# What Does the Two-Helix Face of a Nostoc HAMP Domain-Containing Protein Ask of a Binder?

Target, HAMP domain-containing protein from Nostoc: MSLSIAIATLLAIYTSQAIARPIQAVTHVAQQVTEESNFDLQAPVTTNDEVGILVTSLNRLILEVQQLITVQNDANEQLEVYSQVLEEKVRERTRELNEKNLSLKMALEELRCTQPQVGETEENSDKT

Starting binder, a 77-residue minibinder: DDDDEDAELIAETLKALEELEKQLEKILKRIKNLASSAGTRGGRTRTMKPENRFEEVIKMAKRIKRKYILKVLVVLA

Folding the sequences together gives this model.
């Protein structure tokens, strides 16, 4: 076998392994990030060439996206808390309005039947 | 038989590079969806820096793939 063929074969093998293994590891992490929406994952930086720069840049961007998701989740949680507080206030005001409406009905019924100085009304009369 | 093994290594490397590009594009699509939702709700467009920087990473992956193809062609010549 000639020396030129052996050199070409060794270069092909070396180049393929130097790129394929780090790329497969990064691709696996990227797939997990995409499928699980898990931006806490980081790919290993195992080389100091262009692949290493790619992985480092990817890892930084994944972290930035995780920070954006955290801010969005915090805002959503604050909206949920505010919505619960608002619902409680509405419930309280509704109860107060109902109590005032009942009191107004009682006062109007009392005026319809009696004078304030005359004394008590017969509101409890059994009508069966 | 050595040539057959070399061809399989080259094919595996190209498949890995293509799969990486595919996954990066999926992540970019999700980031664009997040940015679109935030922009619509805020009434203003937030910074698009993560999207632009992610597009640069995808270009990096494509450059690595092209350089690998060129190296393989030189070795085979």
């Amino acid at each position: 076998m000639s020396l030129s063929i052996a050199i070409a074969t060794l270069l092909a093998i070396y180049t393929s392994q130097a790129i394929a293994r780090p790329i497969q590891a990064v691709t696996h992490v990227a797939q997990q990030v995409t499928e699980e929406s898990n931006f806490d994952l980081q790919a290993p930086v195992t080389t100091n060439d262009e692949v290493g720069i790619l992985v480092t840049s990817l890892n930084r961007l994944i972290l930035e996206v995780q920070q954006l998701i955290t801010v969005q989740n915090d805002a959503n949680e604050q909206l949920e808390v505010y919505s619960q507080v608002l619902e409680e206030k509405v419930r309280e005001r509704t109860r107060e309005l109902n109590e005032k409406n009942l009191s107004l009905k009682m006062a109007l019924e009392e005026l319809r039947c009696t004078q304030p100085q005359v004394g008590e009304t017969e509101e409890n009369s059994d009508k069966t | 038989d050595d040539d057959d093994e070399d061809a399989e290594l080259i094919a595996e490397t190209l498949k890995a590079l293509e799969e990486l590009e595919k996954q990066l594009e999926k992540i970019l699509k999700r980031i664009k969806n997040l940015a679109s939702s935030a922009g619509t709700r805020g009434g203003r467009t937030r910074t698009m820096k993560p999207e632009n920087r992610f597009e640069e990473v995808i270009k990096m992956a494509k450059r690595i793939k092209r350089k690998y193809i060129l190296k393989v062609l030189v070795v085979l010549a």

The site lies mainly on two target helices, A8 to T34 and E50 to Q72, with M1, S37 and F39 in loops. It mixes greasy residues (I19, I23, L54, L58, L61) with polar ones (S16, Q31, T34) and the acids E50 and E64. The binder meets it with two helices of its own.

Every structure and binding effect here is computed; none of these proteins has been made or measured.

## 1. R30->K/V57->I

What if two binder residues swap for close relatives? In helix 1, R30 hydrogen-bonds to the backbone of target T34 and to S37. In helix 2, V57 touches target L54, S57 and L61.

Prediction: the effect is positive, and K30 and I57 enter the template. K30 keeps both hydrogen bonds, while I57 also reaches L58. The larger greasy side chain probably covers more of this patch, though the variant does not separate the two replacements.

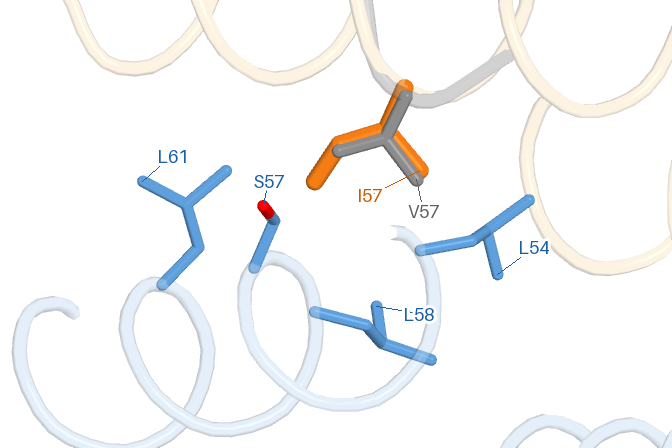
V57->I in the binder, old side chain gray and new one orange, with target L54, S57, L58 and L61 in blue. These views use one predicted model apiece and draw its polar contacts as dashes; the discussion ignores those that don't recur across predictions.

## 2. L20->T/R53->M

Can a greasy residue turn polar while a charged one turns greasy? Helix 1's L20 rests against target I23, V26 and L54. Helix 2's R53 touches L61 and pairs with the acid E64, although target R60, of like charge, is near.

Prediction: this is expected to be a much weaker binder, so the template stays. The model offers no reliable placement for T20 or M53. A likely reason is that greasy contact and a charge pair are given up together.

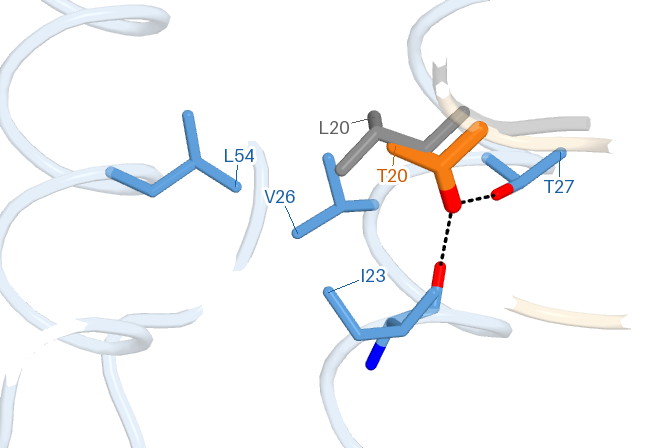
L20->T in the binder, with target I23, V26, T27 and L54.

## 3. R63->G/K67->Y

How much does target E50 depend on its positive partners? R63 and K67, both in helix 2, each form a salt bridge with it.

Prediction: computed binding goes down, and the template is kept. Neither G63 nor Y67 holds a lasting contact with the target. The probable cause is that E50 loses both opposite charges; a new contact between P50 and target L68 does not make up for it.

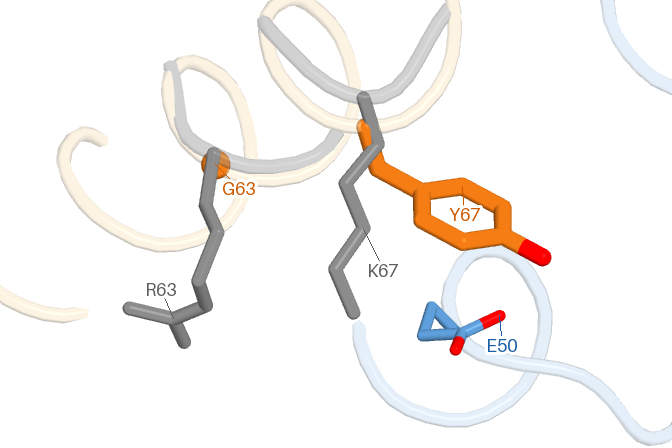
R63->G and K67->Y in the binder, with target E50.

## 4. E12->Y/Q23->E

Does helix 1 gain from an aromatic ring at 12 and a negative charge at 23? E12 only grazes target Q24, and Q23 lies against Q31.

Prediction: binding is essentially unchanged, so the template stands. Y12 now touches A20 and Q24 and hydrogen-bonds to Q24, while E23 still meets Q31. Contacts from E19 to T27 and from I57 to L54 disappear, which may offset the gain.

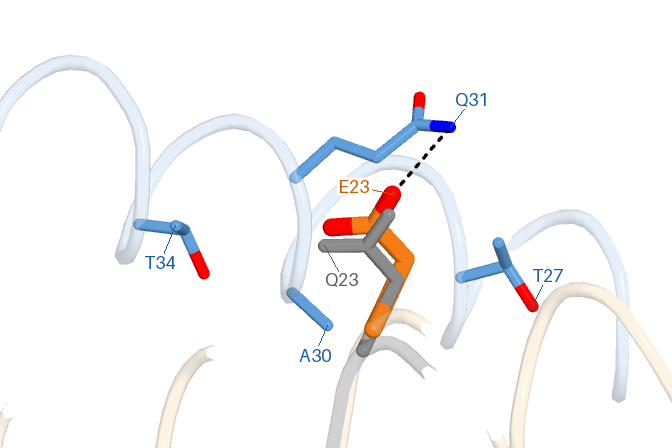
Q23->E in the binder, with target T27, A30, Q31 and T34.

## 5. M48->N/I64->V

What does trimming one greasy side chain do? Both residues are in helix 2. M48 has no lasting target contact, whereas I64 sits against target E50, V51 and L54.

Prediction: the variant is expected to be a weaker binder, and the template is retained. V64 keeps E50 and V51 but misses L54. Valine's smaller size is the likely reason, since position 48 lacks target contacts before and after.

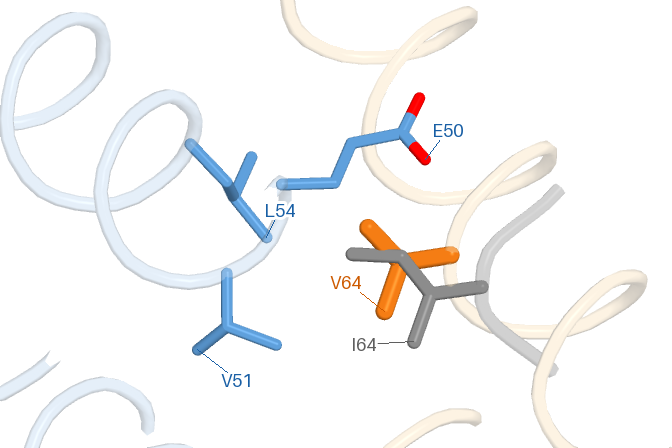
I64->V in the binder, with target E50, V51 and L54.

## 6. T13->P/R53->K/R66->G

Which of three scattered residues matter? Helix 1's T13 touches target I19 and A20. In helix 2, R53 meets L61 and pairs with E64, while R66 has no lasting contact.

Prediction: no real change in binding, and the template is not replaced. P13 keeps both neighbors, K53 keeps L61 and the salt bridge, and G66 remains idle. Lysine probably serves at 53 because it preserves the positive charge.

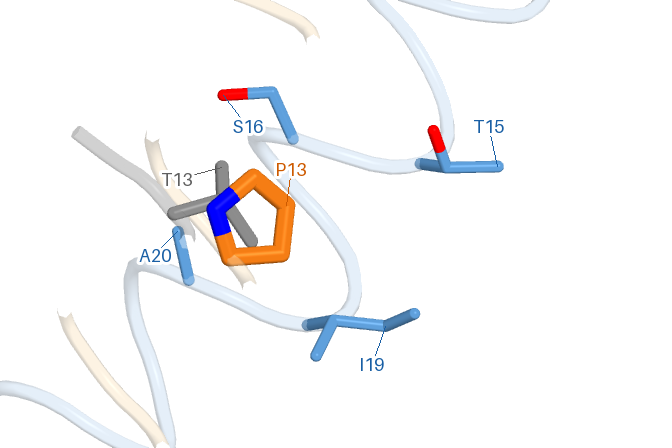
T13->P in the binder, with target T15, S16, I19 and A20.

## 7. I10->W/I57->A

What if one greasy residue grows and another shrinks? Helix 1's I10 just brushes target S16. Helix 2's I57 covers L54, S57, L58 and L61.

Prediction: the effect is strongly negative, and the template remains. No dependable pose exists for W10 or A57. Alanine is probably too small to cover what isoleucine did, but the tryptophan could share the blame.

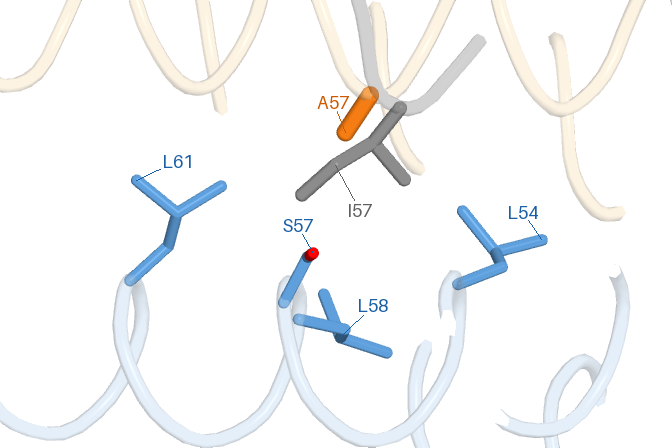
I57->A in the binder, with target L54, S57, L58 and L61.

## 8. L17->K/I64->V

Can a positive charge sit in the middle of helix 1? L17 lies against target I19 and I23. Helix 2's I64 again starts from E50, V51 and L54.

Prediction: computed binding goes down sharply, so the template holds. The new side chains cannot be placed with confidence. The loss is larger than in variant 5, which also carries I64->V, so the lysine facing two isoleucines is the likelier main cause.

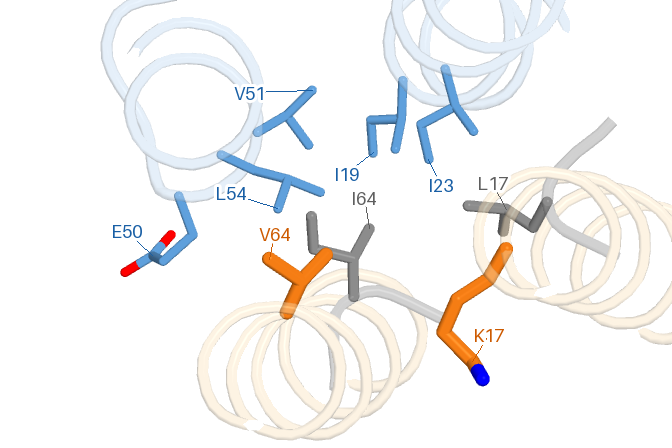
L17->K and I64->V in the binder, with target I19, I23, E50, V51 and L54.

## 9. D6->S/I57->D

Does position 57 accept an acid? Near the start of helix 1, D6 touches and hydrogen-bonds to target T9. I57, in helix 2, spans L54, S57, L58 and L61.

Prediction: this variant is predicted to weaken binding, and the template is kept. D57 hydrogen-bonds to S57 and still touches L54, but leaves L58 and L61. S6 merely skims T9 and I13. A charged residue probably suits the leucine patch poorly, though D6->S may contribute.

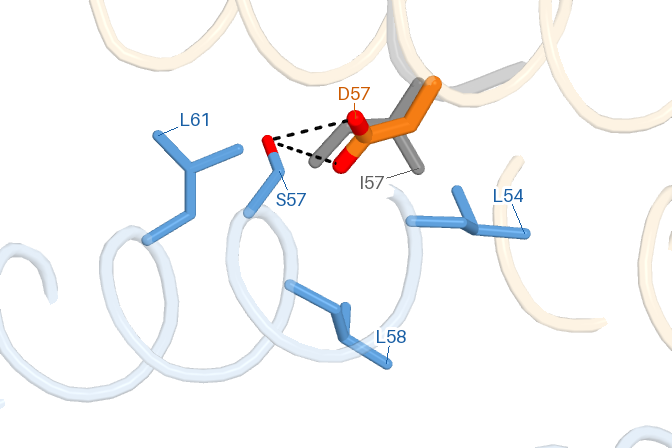
I57->D in the binder, with target L54, S57, L58 and L61.

## 10. Q23->E/K67->R

Are these positions particular about the exact residue? Q23 in helix 1 touches target Q31; K67 in helix 2 forms a salt bridge with E50.

Prediction: binding stays about level, and the template does not change. E23 still touches Q31 and R67 still pairs with E50. The likely reason is that arginine carries the same positive charge as lysine.

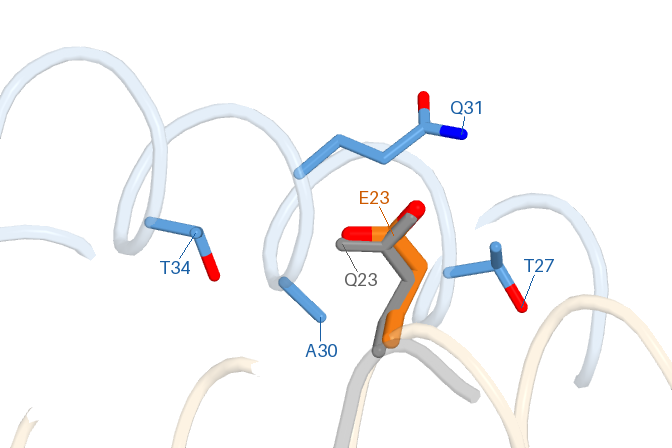
Q23->E in the binder, with target T27, A30, Q31 and T34.

## 11. D6->A/L24->V

What do two smaller side chains do to helix 1? D6 touches and hydrogen-bonds to target T9, and L24 rests on L58.

Prediction: the effect is negative, leaving the template in place. A6 has no hydrogen bond and only skims T9; V24 makes faint contact with L58 and L61. Lost polar and greasy contact probably both count, in unknown shares.

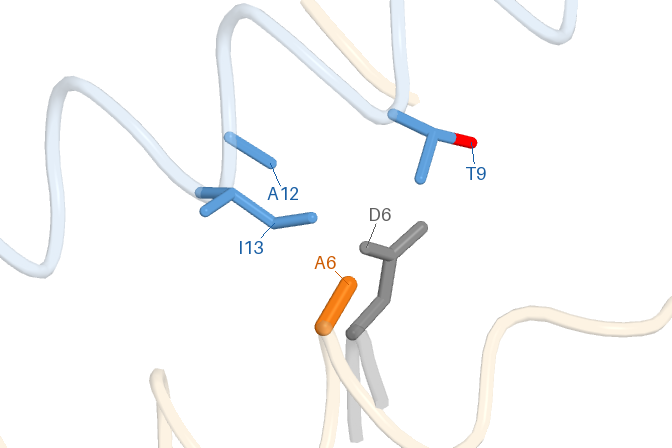
D6->A in the binder, with target T9, A12 and I13.

## 12. L9->A/L17->Y

Can a ring stand in for leucine at 17 while 9 is cut back? Both are in helix 1: L9 touches target I13 and S16, and L17 touches I19 and I23.

Prediction: little or no difference in binding, so the template carries on. Y17 keeps both isoleucines, perhaps because its ring is still largely greasy, while A9 only grazes S16. Elsewhere, Y68 loses T15 and its hydrogen bond to S16.

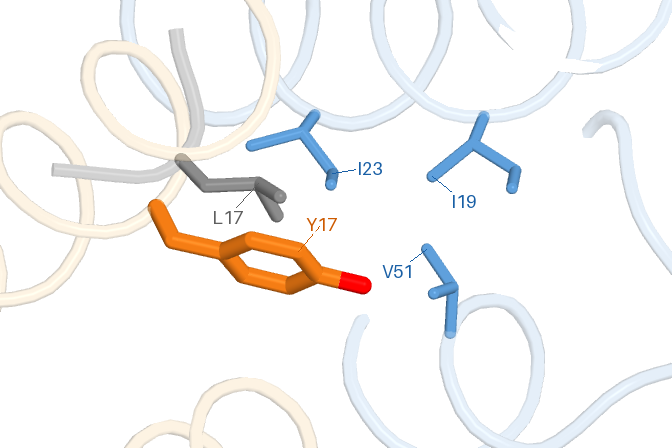
L17->Y in the binder, with target I19, I23 and V51.

## 13. L17->V/Q23->W/K30->R

What follows from three replacements along helix 1? L17 touches target I19 and I23, Q23 touches Q31, and K30 touches T34 while hydrogen-bonding to its backbone and to S37.

Prediction: a far weaker binder is expected, and the template is unchanged. None of the new side chains has a trustworthy pose. The starting binder already has R30, so V17 or the bulky W23 is the likelier culprit.

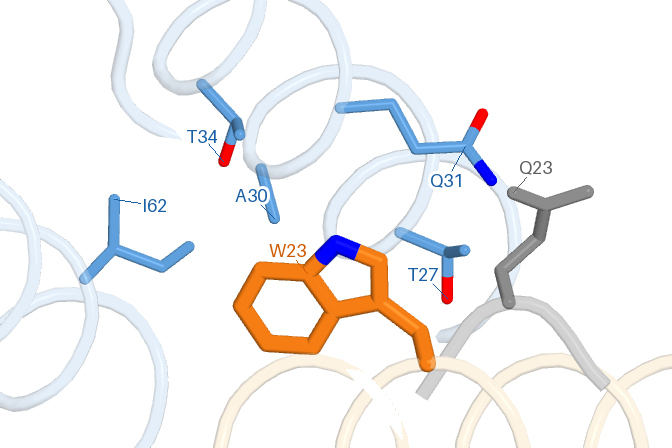
Q23->W in the binder, with target T27, A30, Q31, T34 and I62.

## 14. L20->F/F54->A

Can an aromatic ring move from one helix to the other? Helix 1's L20 touches target I23, V26 and L54; helix 2's F54 touches L58 and L61.

Prediction: the variant is predicted to strengthen binding, and F20 and A54 join the template. F20 adds T27 to its contacts, while A54 keeps only L61. The larger ring at 20 probably covers more surface, but the two replacements are not separated.

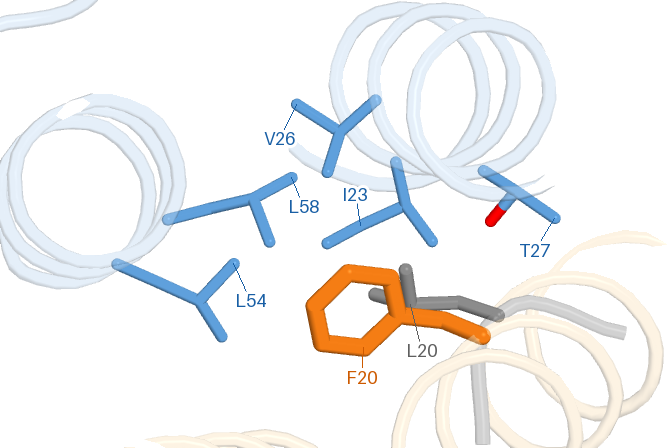
L20->F in the binder, with target I23, V26, T27, L54 and L58.

## 15. D2->N/K30->A

Is the long side chain at 30 needed? D2, at the start of helix 1, only skims target I5. Further along, K30 hydrogen-bonds to the backbone of T34 and to S37.

Prediction: binding holds steady, and the template keeps D2 and K30. A30 makes no lasting contact, but Q23 now touches A30 of the target and hydrogen-bonds to T34. That new polar contact may compensate.

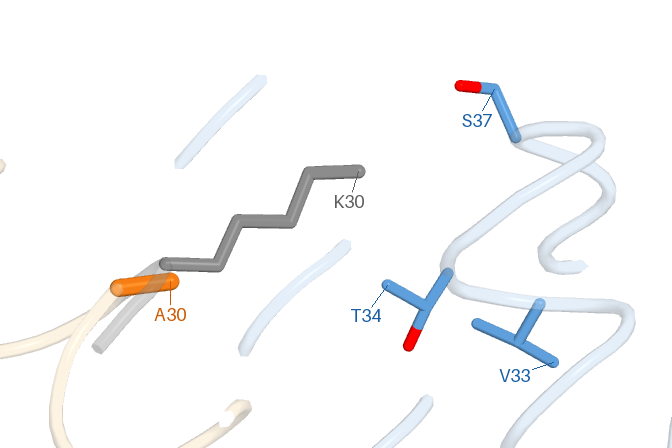
K30->A in the binder, with target V33, T34 and S37.

## 16. L17->Y/L34->M/A61->R

What if three residues change across both helices? In helix 1, L17 touches target I19 and I23, and L34 touches L68 and I69. Helix 2's A61 lightly meets L54.

Prediction: the effect is strongly negative, and the template stays. No new side chain is placed reliably. Because Y17 is tolerated in variant 12, suspicion leans toward the others, perhaps the large, charged R61 near greasy L54.

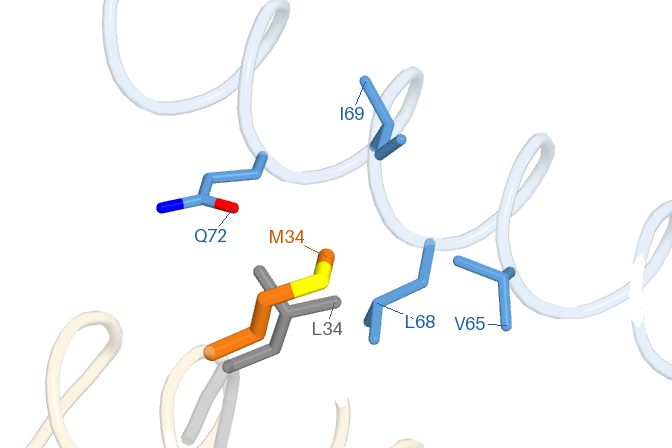
L34->M in the binder, with target V65, L68, I69 and Q72.

## 17. Q23->V/R46->K

Does position 23 need to be polar? Q23, in helix 1, touches target Q31. R46, in helix 2, touches L68 and V71.

Prediction: computed binding barely moves, so the template is retained. V23 touches A30 and Q31, while K46 only skims its old neighbors. K30 loses its hydrogen bond to S37, and I27 gains T34. The contacts show no clear net effect.

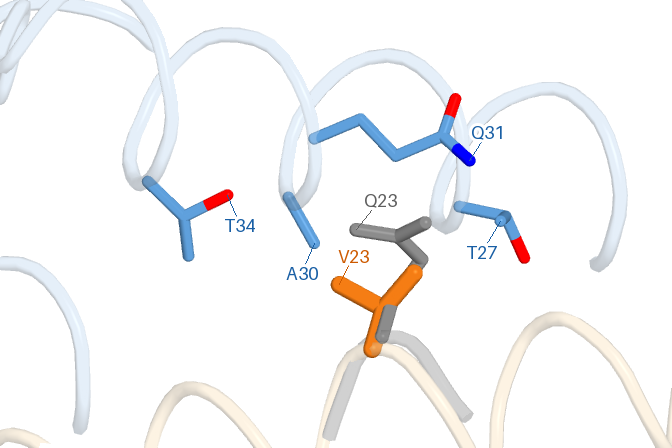
Q23->V in the binder, with target T27, A30, Q31 and T34.

## 18. A16->K/A38->V/P50->Y

What do three larger side chains bring? Helix 1's A16 touches target I23 and Q24. A38, in the loop, lightly meets Q72, and helix 2's P50 lightly meets L61 and E64.

Prediction: the effect is positive, and K16, V38 and Y50 enter the template. K16 keeps Q24 but not I23, and V38 touches Q72 more firmly. Y50 covers L61, E64 and L68 and hydrogen-bonds to E64. Its large, partly polar ring is a plausible contributor, but nothing isolates it.

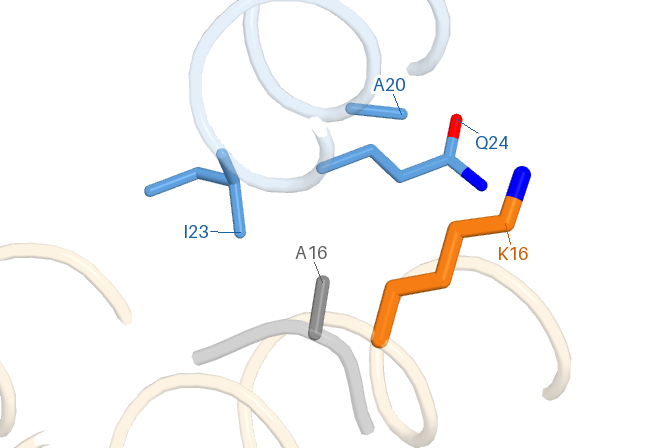
A16->K in the binder, with target A20, I23 and Q24.

## What does this target want from a binder?

The best design overall is variant 18, which combines K16, F20, K30, V38, Y50, A54 and I57. It is predicted to bind far more strongly than the starting binder.

Final binder: DDDDEDAELIAETLKKLEEFEKQLEKILKKIKNLASSVGTRGGRTRTMKYENRAEEIIKMAKRIKRKYILKVLVVLA

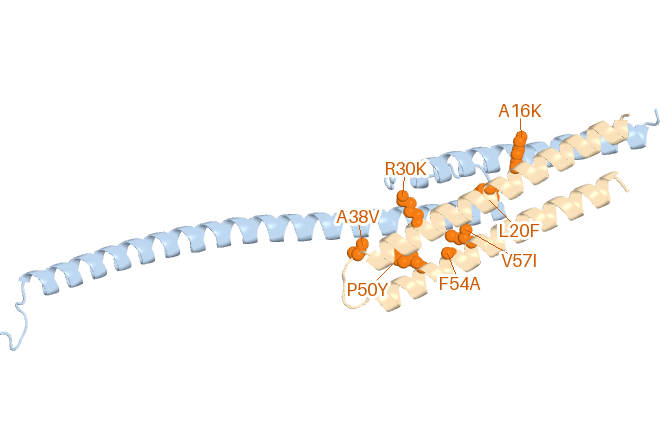
The whole final complex, target pale blue and binder pale orange, with side chains that differ from the start as orange spheres.

The predictions favor a greasy core. Position 17 suits leucine; tyrosine passes once, but lysine and valine appear only in variants with large losses. Position 20 favors a large greasy side chain, with phenylalanine in the template and threonine in a much weaker variant. At 57, isoleucine is favored over alanine or aspartate, and at 64 over valine, always with other replacements alongside.

Around that core, positive charge suits the target's acids. Lysine or arginine serves at 53 facing E64, and at 67 facing E50. Losing the charges at 63 and 67 together is unfavorable. Y50 adds both greasy and polar contact near E64.

Some positions are forgiving. Position 23 accepts glutamine, glutamate or valine, though tryptophan is doubtful. Position 30 tolerates even alanine, with Q23 perhaps compensating. D6 looks worth keeping, since both variants that lose it are predicted to be weaker, but each also changes another contact residue.

What to avoid, then, is charge or undersized side chains in the greasy core, and loss of the positive charges facing E50 and E64.